The target is the flagellar brake protein YcgR from Sphaerotilaceae, or possibly one domain of it. The binding site is a patch of beta strands with exposed hydrophobic side chains, bordered by a helix and by loops carrying polar and charged residues.

Target sequence: MTPPISPPTTSPDASAVEAVADASEHRVRALVEIRALLKQFVEGDVPLALTTPDGLNYATSLWAEDPQRGVLVFAADPRDEVVQRLTESHEVMATGYLDSVKVQFDLHDLVLVHGRSASAFNAQYPREVFRFQRRHAFRVRPVGRTQPHALLSHPDLARRQIDLRIVDISHTGVALMLNEELDLFRCGQMLPDAVIELDAATRLHVTLRVMHVSNVGLEPSQYRRIGCELVDLSAGAHKDLQRYLDHTQKRHRLLTL

The starting minibinder, 63 residues long: SDDEILDNVNIIVYFRGEKIPLKTAKTVGDIRKALIEQGYEESADTLVRYVLVFAEVLKKRSQ

The binder's first strand pairs with the target's backbone at L112 and H114, while its second helix lies across the sheet. All structures and outcomes here are computed, and none has been checked by experiment. Each design is made from the best one so far, the template, and compared with it.

## Design 1: positions 12 and 58

I12->Y/L58->W leaves predicted binding about the same. Tyrosine keeps isoleucine's backbone hydrogen bond to target H114, a bond that needs no particular side chain. On the helix, tryptophan retains leucine's contact with target A118, reaches W63 and hydrogen-bonds to S117. Despite the extra contacts, the template stays.

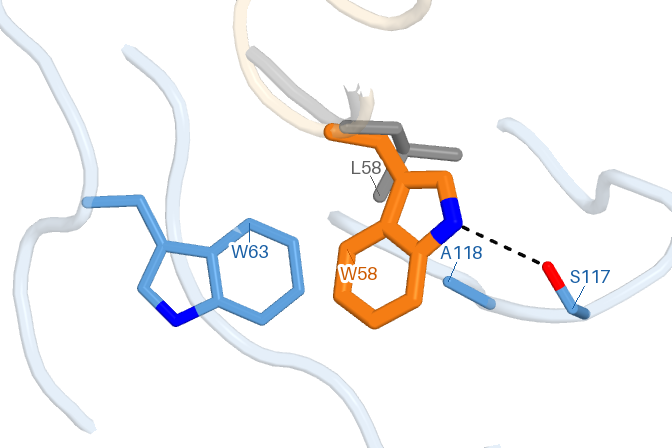
L58->W beside target W63, S117 and A118, with the old side chain gray, the new one orange and target residues blue. The close-ups each come from a single predicted structure, whose polar contacts are dashed; only those that persist from model to model count as bonds in the text.

## Design 2: positions 10 and 13

With N10->D/V13->W, the prediction holds level, and neither mutation is kept. Both original strand residues only graze the target. Aspartate now forms a salt bridge with target R116, and tryptophan rests against V111 and V113. Binder L47 and F54 give up contacts, which may offset these additions.

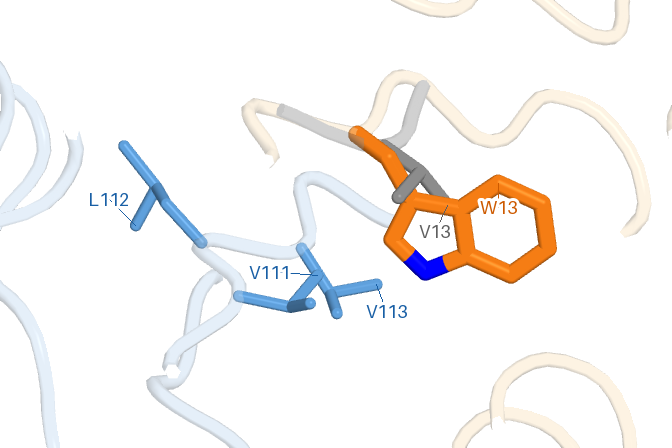
V13->W beside target V111, L112 and V113.

## Design 3: position 10

N10->T makes no real difference to the prediction. Threonine hydrogen-bonds to target R116, which asparagine hardly reaches. Such a bond may be worth little when water can satisfy the same groups.

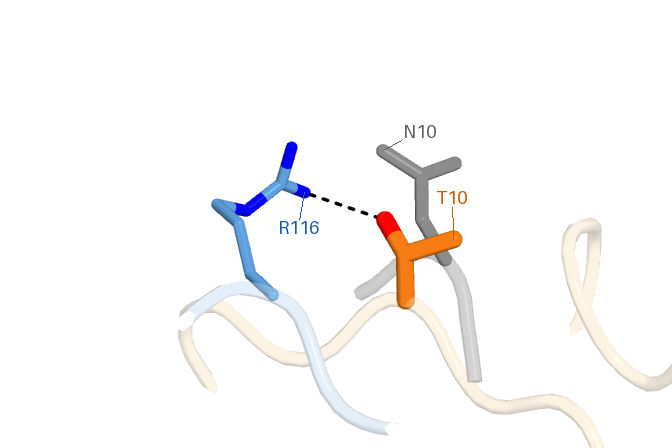
N10->T next to target R116.

## Design 4: positions 10 and 53

N10->E/V53->D brings a large predicted loss. Glutamate, like asparagine, scarcely meets the target. On the helix, V53 sits against target R69 and V71. Aspartate there gains a salt bridge with R69, but puts negative charge beside target D66 and the hydrophobic V71. That mismatch is the likelier cause, though neither mutation is tested alone.

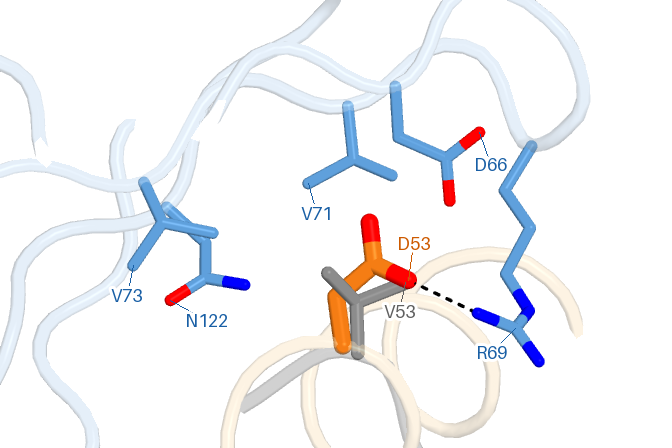
V53->D among target D66, R69 and V71.

## Design 5: position 61

Predicted binding is essentially unchanged by R61->W. Both side chains lean on target W63 from the end of the helix, so arginine's long stem may already supply what an aromatic ring offers. The starting design remains the template.

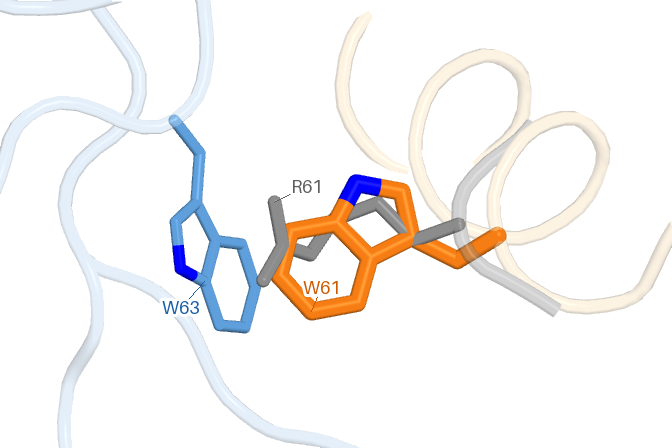
R61->W against target W63.

## Design 6: position 55

A55->L gives a predicted gain and enters the template. Neither alanine nor leucine makes steady contact with the target, so the contacts do not explain this result. The larger side chain might help support the helix within the binder.

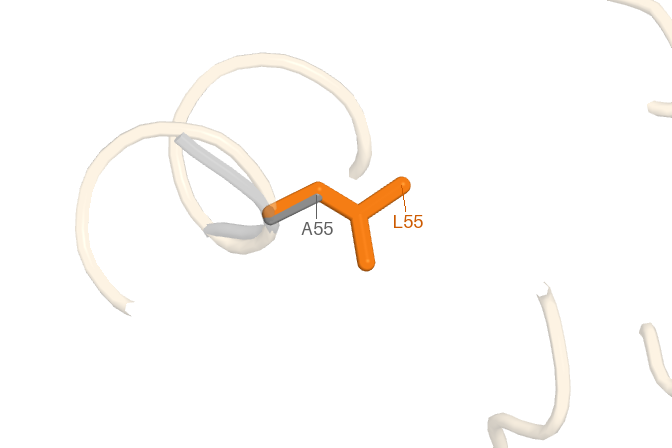
A55->L, with no target residue close enough to show.

## Design 7: positions 11 and 50

A large predicted loss follows I11->N/Y50->K. Position 11 stays marginal to the interface. Binder Y50, however, spreads over target V71, D109, V111, N122 and A123, and hydrogen-bonds to the backbone of D109 and Q124. Lysine keeps some hydrogen bonding but loses V71, A123 and Q124. Removing the broad ring probably does the damage, although a contribution from N11 cannot be excluded.

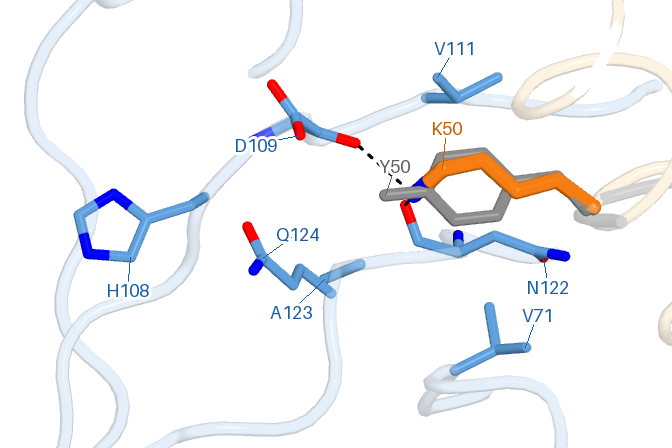
Y50->K amid target V71, D109, V111, N122, A123 and Q124.

## Design 8: position 16

R16->N comes out about even with the template and is not kept. This binder loop loses its backbone hydrogen bonds to target T87, from both position 16 and the neighboring G17. The modelled interface seems to depend little on them.

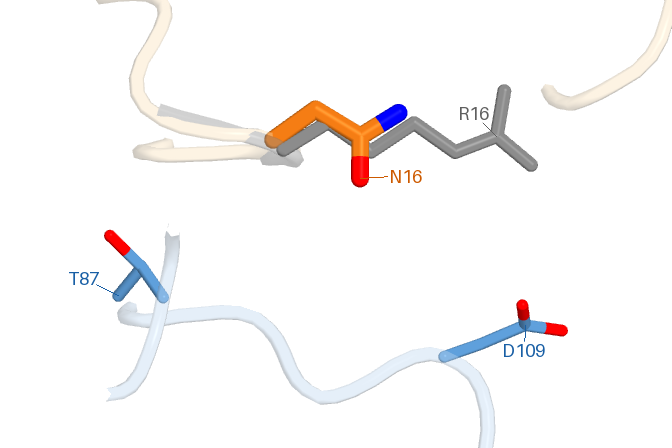
R16->N near target T87 and D109.

## Design 9: position 13

V13->E produces a large predicted loss. Valine only brushes target V111 and L112, whereas glutamate bonds to L112 through its backbone and also hydrogen-bonds to H114. Meanwhile, the backbone bond with target H114 passes from binder I12 to I11. This suggests that the strand slips out of register, perhaps to keep the charge off a hydrophobic surface. New hydrogen bonds can accompany a poorer overall fit.

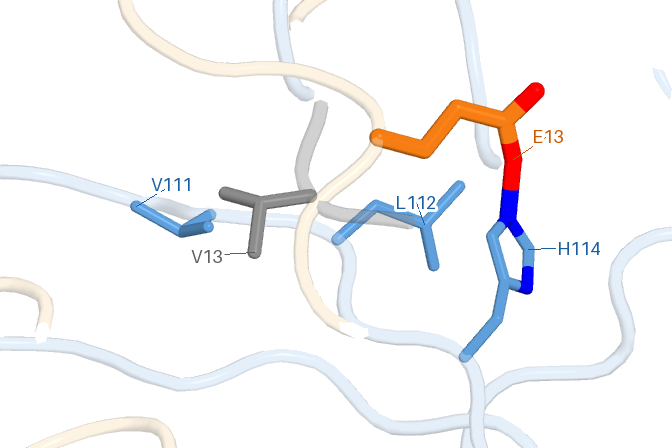
V13->E alongside target V111, L112 and H114.

## Design 10: positions 54 and 57

For F54->I/V57->S, the result is a predicted loss. Binder F54 covers target V113, G115 and A118 through A120. Isoleucine keeps V113 and A120 but trades the rest for F121 and N122. Serine, in turn, largely gives up valine's contact with target W63. Both mutations shrink the helix's hydrophobic face, and either could be responsible.

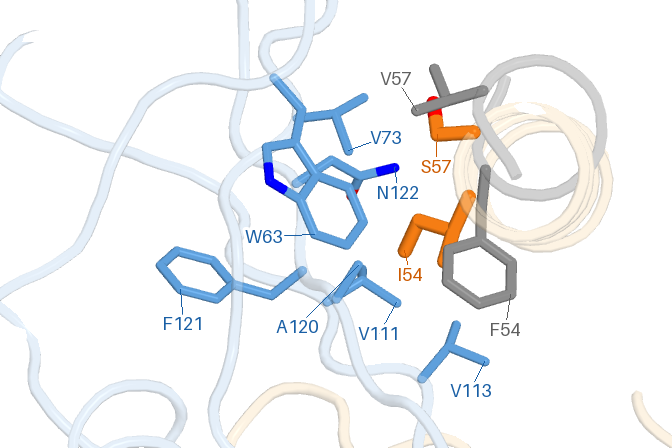
F54->I/V57->S facing target W63, V73, V113, A120, F121 and N122.

## Design 11: positions 13 and 58

V13->L/L58->E yields a predicted gain, and both mutations join L55 in the template. Leucine at 13 settles against target V111 and V113, where valine makes little contact. At 58, a nonpolar contact with target A118 gives way to hydrogen bonds with the backbone of R116, S117 and A118 and the side chain of S117. A carboxylate suits a loop offering backbone NH groups, but the benefit could come from either mutation.

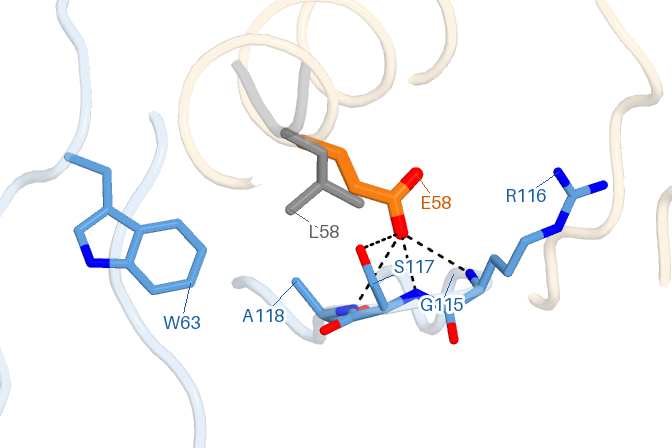
L58->E at the target loop of G115, R116, S117 and A118.

## Design 12: positions 14 and 15

Y14->F/F15->M is neutral in the prediction, so the template stands. Without the hydroxyl, residue 14 loses target Q84 and T87 but still lies against L112 and H114, with its backbone pairing intact. Methionine holds target V111 while letting go of D109. The retained contacts may be the ones that matter more.

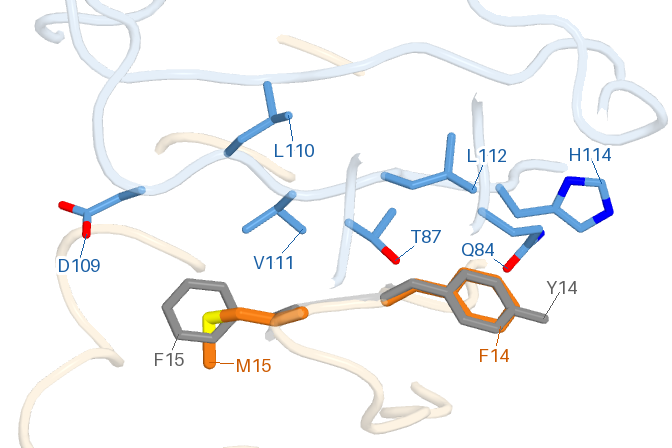
Y14->F/F15->M with target Q84, T87, D109, V111, L112 and H114.

## Design 13: positions 11 and 24

I11->A/T24->N registers a predicted gain and becomes the template. Position 11 only skims the target before and after, and position 24, on the second strand, has no steady contact. Elsewhere, binder I12, F54 and E58 pick up contacts with target H114, S119 and R116, respectively. The binder may seat more closely, but the mutated residues' own contacts offer no explanation.

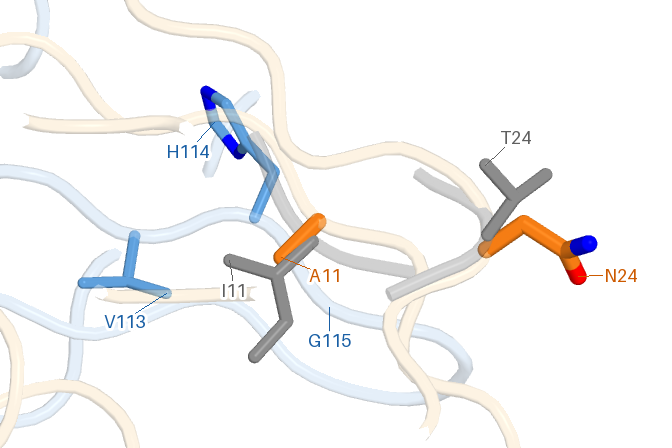
I11->A/T24->N, shown with target V113, H114 and G115.

## Design 14: position 5

The prediction hardly moves with I5->K, and isoleucine stays. Neither side chain engages the target steadily from this binder loop, which fits the lack of effect.

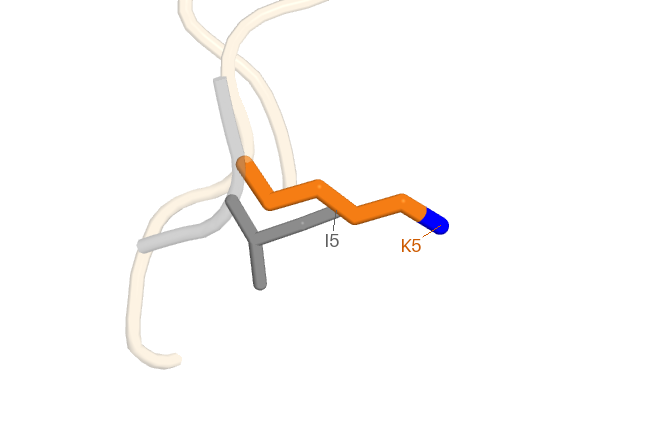
I5->K, with no target residue near enough to draw.

## Design 15: positions 15 and 53

F15->K/V53->K brings neither a predicted gain nor a loss, and is not carried forward. K15 keeps phenylalanine's contact with target V111 but not D109. K53 preserves valine's contacts and forms a salt bridge with target D66, while sitting close to the positive R69. Lysine may be better tolerated than aspartate because its long stem can still cover target V71.

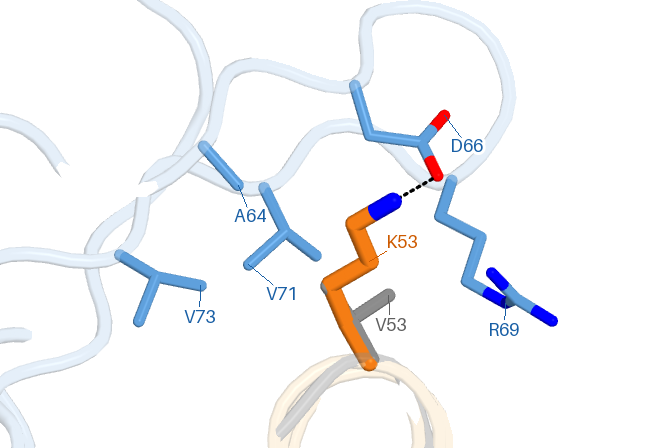
V53->K among target D66, R69 and V71.

## The best design

Design 13 ranks highest, with a large predicted gain over the start. It carries I11->A/V13->L/T24->N/A55->L/L58->E.

Its sequence: SDDEILDNVNAILYFRGEKIPLKNAKTVGDIRKALIEQGYEESADTLVRYVLVFLEVEKKRSQ

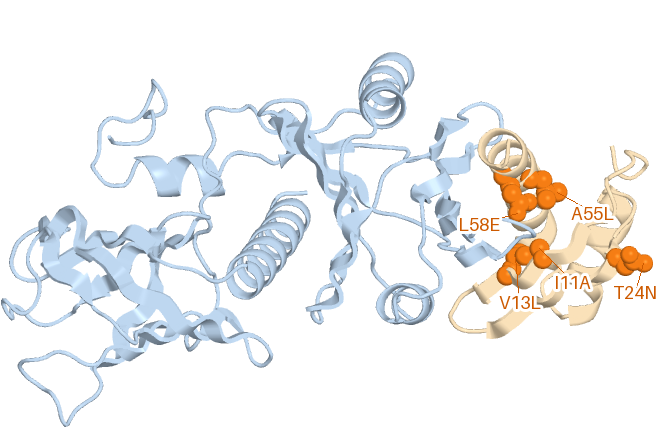
The whole final complex, with the target pale blue, the binder pale orange and side chains that differ from the start as orange spheres.

## What this target wants

The predictions favor a binder strand whose positions 12 and 14 pair with the backbone of target H114 and L112, with a hydrophobic side chain such as leucine between them at 13. On the binder's helix, they favor aromatic Y50 and F54, a nonpolar residue at 57, and enough hydrocarbon at 53 to cover target V71. Glutamate at 58, introduced together with L13, appears to suit the target loop from R116 to A118. Binder L55 and the A11/N24 pair are also favored, despite little or no direct contact.

The clearest thing to avoid is glutamate at binder position 13. Paired mutations also argue against aspartate at 53, lysine at 50, and shrinking 54 and 57 together. Extra aromatic bulk at 12, 58 or 61 and new polar contacts from position 10 bring no predicted gain in the designs tried.